The target was a bacterial peptidase: MKSFRHKRLERFFATGNKRGIQAKHADRLRLILGRLNAAATPRDLGLPGLDLHELQGTRKGTWAVKVSGNWRIAFSFADKEAEHVDYEDYH

The starting antibody Fv, with each chain numbered sequentially: VH: EVQLVQSGAEVKKPGESLRISCKGSGYNSHKYWIEWVRQMPGKGLEWMGDIYPGSSWKTYSPSFQGHVTISADKSISTAYLQWSSLKASDTAMYYCARLSPKNSYYFLYWGQGTLVTVSS VL: DIVMTQTPLSLPVTPGEPASISCKSSQSLFVPLENMSTLTWYLQKPGQSPQLLIYWGSKRFSGVPDRFSGSGSGTDFTLKISRVEAEDVGVYYCQNERLSPPTFGQGTKLEIK

Predicted complex (target, then binder):
């Protein structure tokens, strides 16, 4: 992955430190981030249960997958690598 | 009913351009990947690349990068495969396919195929 | 790229007899997020487009006869036909869908002898 927009998500990915993320999401976040790190295209996140979709309007080019409830991982791709990885609540 | 309908067979000469099409119906074409697959005479299936028509995000197999162009017009639910200069080795059947729904992961719907013949 | 290797490449069978096709991948197709292997089997009947038979290694697609079964996980997968019928003639392909690019096996041509 090239970059994160969410610093505590980045720390969780790098160290396993759960501070600043929903602790109940930790296992699923680890699996999603692991796959995102291996992915070369948004298509690679098109697994069952992830609800992969492209955001619209001013966020076109950003993709999102479902973590749990209203929580999402948002990302874009450049040079076959995920970037601007973020962790959002879609209320 | 989901359908992928491809353009008709083509007979071309080397050096000519060609664009073939894959029109989808029965689903929201903006939300599904369209795959292109080549099958040379008597040979197996080869993935060429794909496109997400909603954003025109596309990926090419390394074997086809720079050789073909994949595009889409989401307003008419159509994906395209295009050559600027055909070669005899481009003679093949070309299939489009739609990737499965987000709850499944496979090529679920296939077009009928477009036979492209390139000869002098 | 994940290389998919099918054996045999040609499979002559007598009607009513069983058939078995092997597919091996150069890397595991297991996806931890989904707790499944992303291995798909297609049949291409003569003159037709490929059609889906088995997905996720072992799940029969709707309408596929129960004489078709898929098994295996990781890198080793098998498609079995318990009793071959004349309509089963064609070329069988396995496919990886774990990560892009999706890759196909070479195909196994099933024929009635």
């Amino acid at each position: 992955m090239k970059s994160f927009r969410h610093k505590r998500l980045e720390r969780f990915f790098a160290t396993g430190n759960k501070r600043g993320i929903q602790a109940k999401h930790a296992d699923r976040l680890r699996l999603i981030l692991g796959r995102l790190n291996a992915a070369a295209t948004p298509r690679d996140l098109g697994l069952p249960g992830l609800d992969l979709h492209e955001l619209q309007g001013t966020r076109k080019g950003t993709w999102a997958v479902k973590v749990s409830g209203n929580w999402r991982i948002a990302f874009s791709f450049a040079d076959k690598e995920a970037e601007h990885v973020d962790y959002e609540d879609y209320h | 009913e989901v359908q992928l309908v491809q353009s008709g067979a083509e007979v071309k000469k080397p050096g000519e351009s060609l664009r073939i099409s894959c029109k989808g119906s029965g689903y929201n074409s903006h939300k599904y990947w369209i795959e292109w697959v080549r099958q040379m005479p008597g040979k197996g299936l080869e993935w060429m690349g794909d496109i997400y028509p909603g954003s025109s995000w596309k990926t090419y197999s390394p074997s086809f990068q720079g050789h073909v162009t994949i595009s889409a017009d989401k307003s008419i639910s159509t994906a395209y495969l295009q050559w600027s200069s055909l070669k005899a080795s481009d003679t093949a059947m070309y299939y489009c396919a739609r990737l499965s729904p987000k709850n499944s992961y496979y090529f679920l719907y296939w077009g009928q195929g477009t036979l492209v013949t390139v000869s002098s | 790229d994940i290389v998919m290797t099918q054996t045999p490449l040609s499979l002559p069978v007598t009607p009513g007899e069983p058939a078995s096709i092997s597919c091996k991948s150069s890397q595991s197709l297991f996806v931890p997020l989904e707790n499944m292997s992303t291995l798909t089997w297609y049949l291409q009947k003569p003159g037709q487009s490929p059609q889906l038979l088995i997905y996720w290694g072992s799940k029969r697609f709707s309408g596929v006869p129960d004489r078709f079964s898929g098994s295996g996980s990781g890198t080793d997968f098998t498609l079995k036909i318990s009793r071959v019928e004349a309509e089963d003639v064609g070329v069988y392909y396995c496919q990886n869908e774990r990560l892009s690019p999706p890759t196909f096996g070479q195909g196994t041509k099933l024929e009635i002898k």

All structures and binding outcomes here are computer predictions, not measurements.

The first mutant combined heavy Y52W with light P32R and L33I. Heavy Y52 lay against target W63, light P32 grazed target L31, and light L33 nestled among target L31, I32, R35 and L47. It was predicted to bind far worse and could not be placed reliably. Isoleucine branches nearer the backbone than leucine and may have fitted that greasy patch poorly.

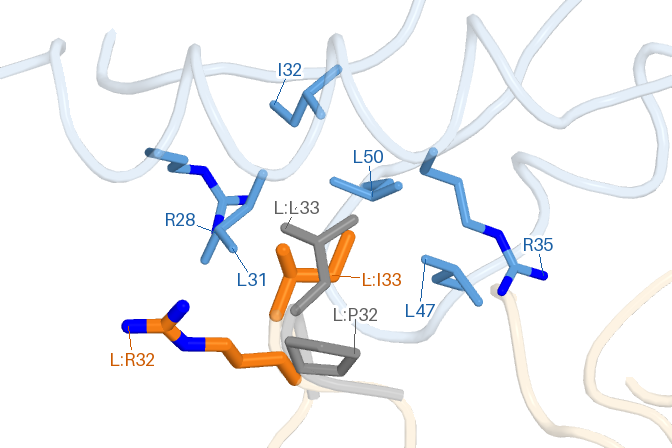
Light L33I and P32R near target L31, I32, R35 and L47, with old side chains gray, new ones orange and the target blue. These views use one predicted model apiece and draw its polar contacts as dashes; the description keeps to bonds found in a majority of the models.

Next came heavy N103Y and light L99Y, at residues that brushed target P48 and packed against target D44, respectively. Predicted affinity dropped steeply. With no dependable pose, crowding by the rings is only a guess.

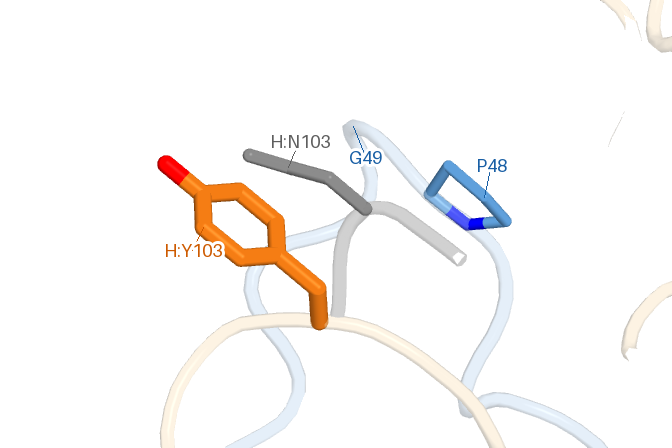
Heavy N103Y beside target P48 and G49.

Light L33I returned with heavy S55A and T59S. Heavy S55 had skimmed target E54, K60 and W63, and heavy T59 target T41. This mutant ranked far worse, again without a settled pose. The other changes being mild, suspicion fell on light L33I, though it was never tested alone.

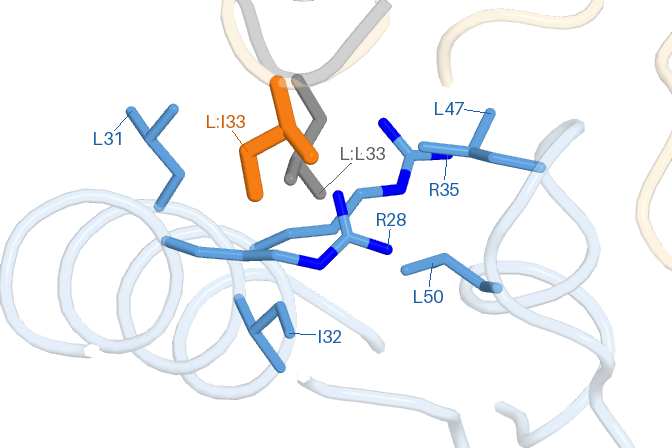
Light L33I, laid onto the earlier design's pose, near target L31, I32, R35 and L47.

Heavy W33Y, light E97S and light P102I all involved target R43. Heavy W33 packed against it and target P42, light E97 formed a salt bridge to it, and light P102 just reached it. The modelled interaction got much weaker, and no trustworthy pose emerged. Removing an acid and shrinking a ring beside the arginine plausibly hurt.

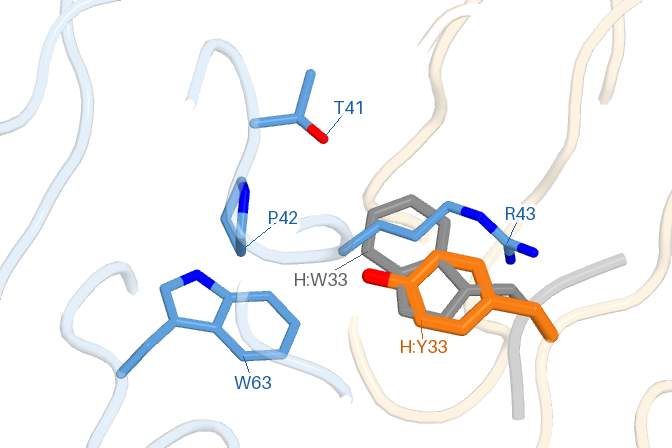
Heavy W33Y by target P42, R43 and W63.

Another mutant carried heavy W57Y with light P32E and R98F. Heavy W57 hydrogen-bonded to target T41 and leaned on target P42 and F77, light P32 grazed target L31, and light R98 made a backbone hydrogen bond to target R35. Predicted affinity increased greatly, making this the working design. Heavy Y57 packed against the same target residues, light E32 settled onto target L31, light F98 kept the backbone bond, and heavy Y52 reached target E54. The light chain's shift toward negative charge may have suited the arginine-rich target helix, but no mutation can be credited individually.

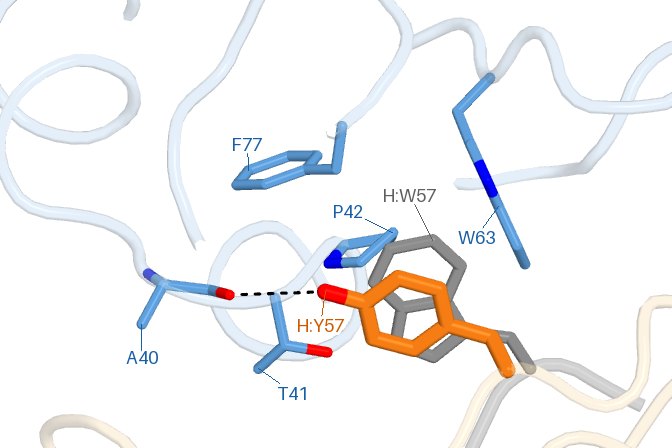
Heavy W57Y next to target T41, P42 and F77.

On that background came heavy Y52F, G54K and Y105F. Heavy Y52 touched target E54 and W63, heavy G54 bonded through its backbone to target K60, and heavy Y105 covered target G46 and L47. The set was predicted to impair binding. Heavy F52 kept its partners, but heavy K54 bonded to the target E54 backbone instead, and heavy F105 retained only target L47. Heavy S104 and light M36 also left target P48, suggesting a looser grip on that loop.

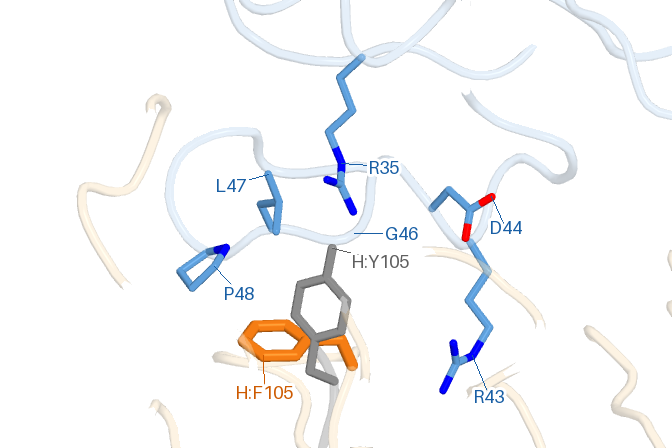
Heavy Y105F near target G46, L47 and P48.

Heavy L99S, heavy K102N and light E34A each shortened a side chain. Heavy L99 rested on target R43, and heavy K102 by now hardly reached target D51. Light E34 lay on target L47 and P48 and bonded to the target G49 backbone. The mutant ranked better and became the working design. Heavy S99 only brushed target R43, heavy N102 met target P48, and light A34 stayed on target L47. Heavy N103 and S104 gained backbone hydrogen bonds to target R43, and heavy S104 also bonded to target G46. Smaller side chains may have let CDR-H3 reseat.

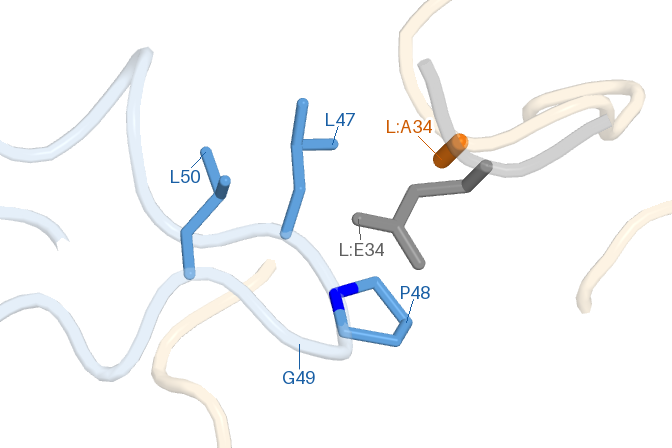
Light E34A beside target L47, P48 and G49.

Heavy N102F was then tried with light L99E and S100H. Heavy N102 sat on target P48, light L99 on target R35 and D44, and light S100 made a backbone bond to target D44. Predicted binding was far worse. Heavy F102 and light H100 preserved their contacts, the histidine adding target T41, but light E99 barely reached target D44. Lost packing and neighbouring negative charges were likely costs.

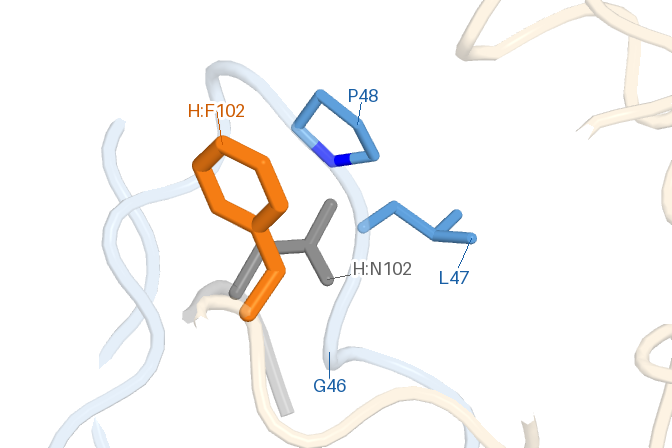
Heavy N102F by target G46, L47 and P48.

Heavy Y52I and light L99V put beta-branched residues where the tyrosine met target W63 and the leucine spanned target R35 and D44. Predicted affinity decreased. Heavy I52 made no lasting contact, though heavy Y57 picked up target W63, and light V99 reached only target D44. Both replacements seemed too short.

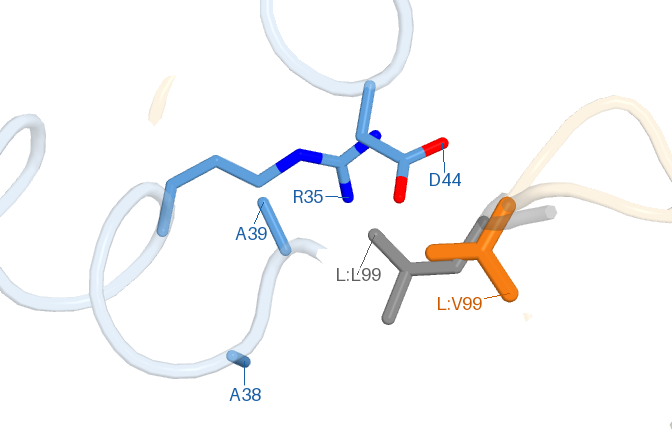
Light L99V near target R35 and D44.

The next pair was heavy N103S, at a backbone bond to target R43, and light V31D, which replaced packing against target R35. It ranked much worse. The backbone bond survived, and light D31 formed a salt bridge with target R35 and touched target L47, while light L99 lost target R35. Burying a charge beside leucine may have cost more than the bridge repaid.

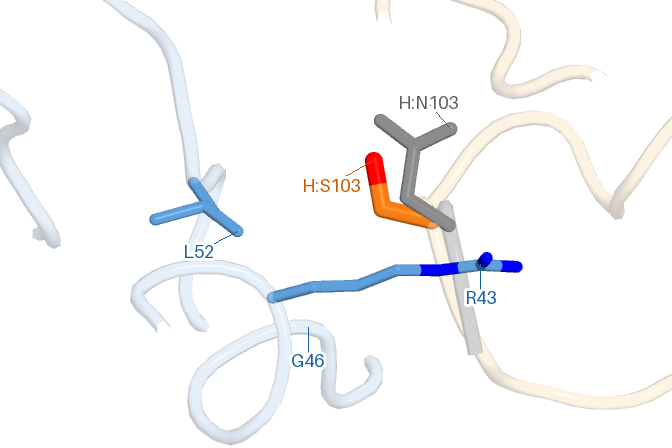
Heavy N103S near target R43, G46 and L52.

Heavy N103S appeared again with heavy N102G and Y105F. Heavy N102 packed on target P48, while heavy Y105 now lay against target R43 and hydrogen-bonded to target D44. The modelled interaction got weaker. Heavy S103 kept its backbone bond, but heavy G102 lost contact, and heavy F105, lacking a hydroxyl, held only target R43. Either loss could have contributed.

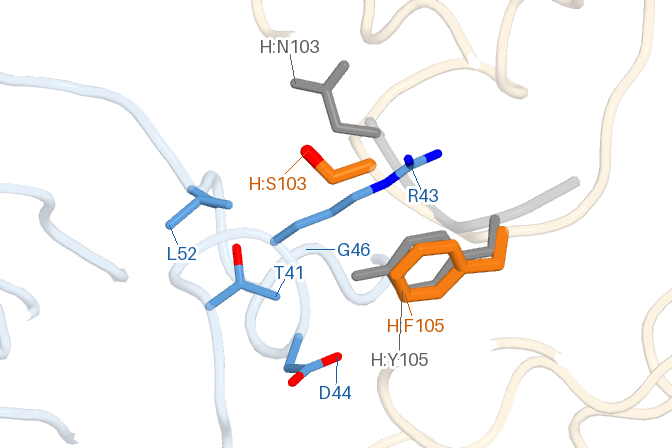
Heavy Y105F and N103S around target R43, D44 and G46.

Heavy S55R, heavy S99E and light L99H followed. Heavy S55 hydrogen-bonded to target E54, heavy S99 grazed target R43, and light L99 packed on target R35 and D44. The combination was predicted to impair binding severely. Heavy R55 lay against target E54 and G61, and heavy E99 still only grazed target R43, so neither formed a salt bridge. Light H99 lost contact, and heavy Y105 and light S100 lost their bonds to target D44, probably the main damage.

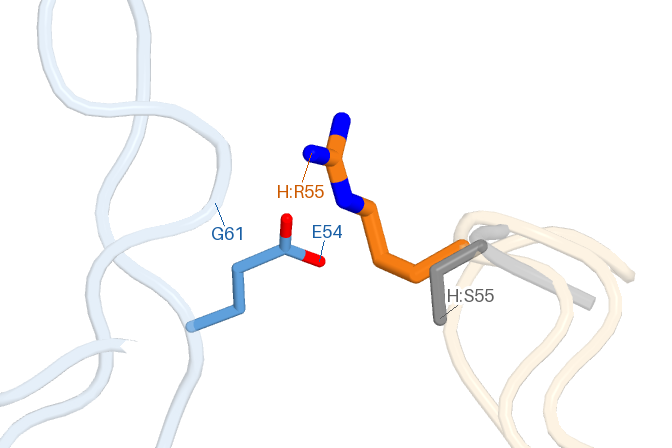
Heavy S55R near target E54 and G61, with the old binder laid onto the new pose.

In the mutant with heavy Y57G and light L33E and F98Y, heavy Y57 had covered target P42 and light F98 had bonded to target R35. Light L33 had contacted target L31, I32, R35, L47 and L50. Predicted affinity fell sharply. Light Y98 kept the backbone bond, but heavy G57 lost contact and light E33 retained only target L31 and L47. Removing a ring and charging a hydrophobic site both looked costly.

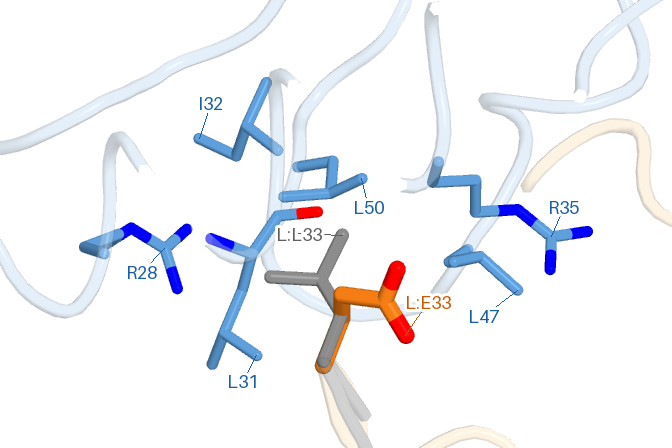
Light L33E among target L31, I32, R35, L47 and L50.

Heavy S104D was paired with light S37N. Heavy S104 hydrogen-bonded to target R43 and G46, whereas light S37 had no regular partner. This mutant was predicted to bind better and became the working design. Heavy D104 packed against target L47 and P48, and light N37 stayed clear of the target. Heavy Y52, Y57 and Y106 gained packing on target E54, T41 and R43, respectively, while heavy S55, N102 and N103 lost contacts. These trades do not clearly explain the gain.

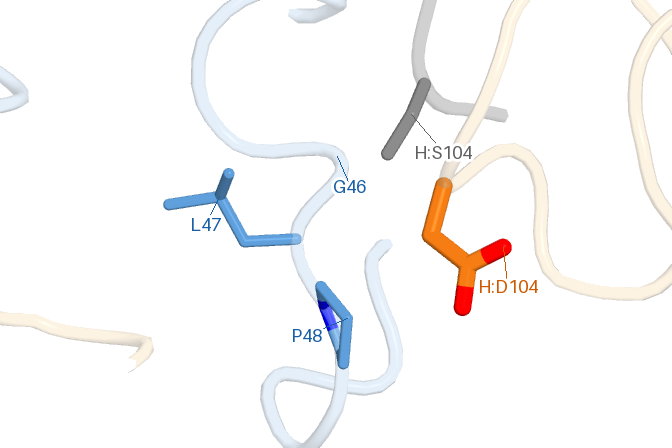
Heavy S104D beside target G46, L47 and P48.

Then came heavy Y105G with light L99R and P102I. Heavy Y105 now only skimmed target R43, light L99 still spanned target R35 and D44, and light P102 made no stable contact. The modelled interaction weakened greatly. All the new residues merely brushed the target. Light E32 gained a salt bridge to target R30, but heavy Y57, D104 and Y106 lost packing. The heavy Y105 ring may have been supporting its loop.

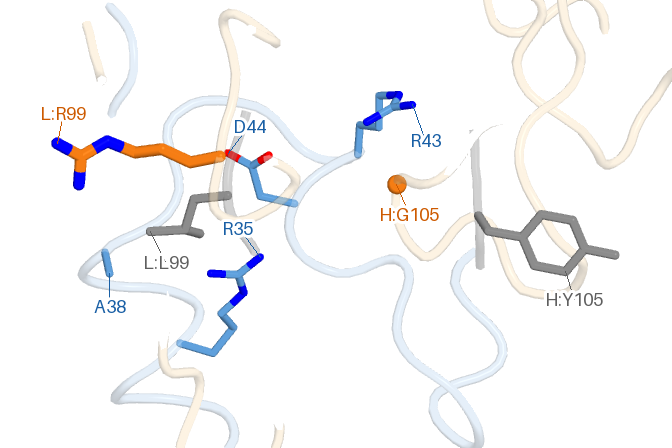
Light L99R and heavy Y105G near target R35, A38, R43 and D44.

Light L99R was also combined with heavy N28T, at a non-contacting position, and heavy N103R, where the asparagine grazed target G46. The mutant ranked worse. Heavy T28 stayed clear, and heavy R103 bonded to target R43 and L52. Light R99 traded the leucine's packing for a bond to the target A38 backbone, and heavy G54 lost target K60. The new hydrogen bonds apparently did not cover the losses.

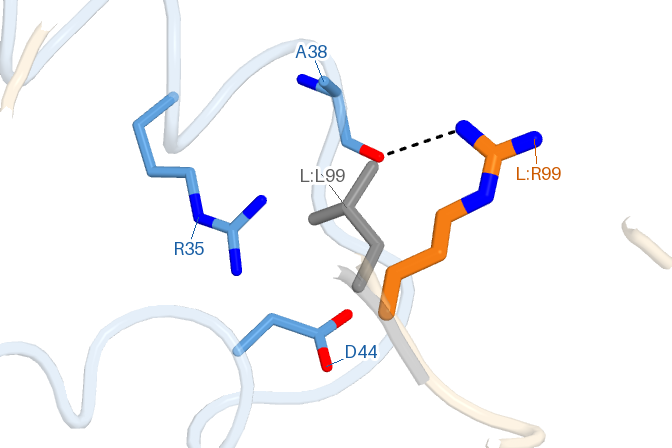
Light L99R near target R35, A38 and D44.

The best design carried heavy W57Y, L99S, K102N and S104D with light P32E, E34A, S37N and R98F. It had a confidently modelled interface and was predicted to bind far better than the start: VH: EVQLVQSGAEVKKPGESLRISCKGSGYNSHKYWIEWVRQMPGKGLEWMGDIYPGSSYKTYSPSFQGHVTISADKSISTAYLQWSSLKASDTAMYYCARSSPNNDYYFLYWGQGTLVTVSS VL: DIVMTQTPLSLPVTPGEPASISCKSSQSLFVELANMNTLTWYLQKPGQSPQLLIYWGSKRFSGVPDRFSGSGSGTDFTLKISRVEAEDVGVYYCQNEFLSPPTFGQGTKLEIK

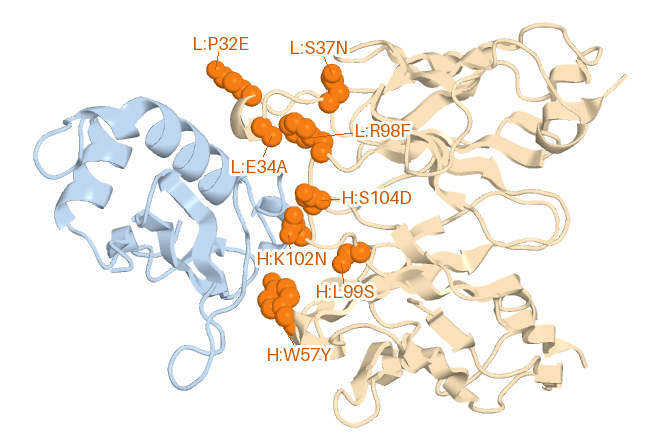
The final complex, target pale blue and binder pale orange, with side chains that differ from the start as orange spheres.

The predictions favor surrounding target R43 with acids and rings: heavy E35 and D50, which were never varied, and heavy W33 and Y106. They favor leucine at light 33, on the patch around target L31, I32 and L47, and at light 99, across target R35 and D44. Every mutant replacing either leucine ranked worse, though always with other mutations present. Tyrosines suited heavy 52 and 57, facing target W63 and P42, and heavy 105. Glycine at heavy 54 and serine at light 100 kept backbone bonds to target K60 and D44, while heavy D104 and light A34, M36 and W56 covered target L47 and P48.

Near the basic target helix, the predictions favor light E32 and F98 as introduced together with heavy Y57. They argue against acids at light 31, 33 and 99, against cutting tyrosines down to glycine, and against trading close packing for a new salt bridge or hydrogen bond.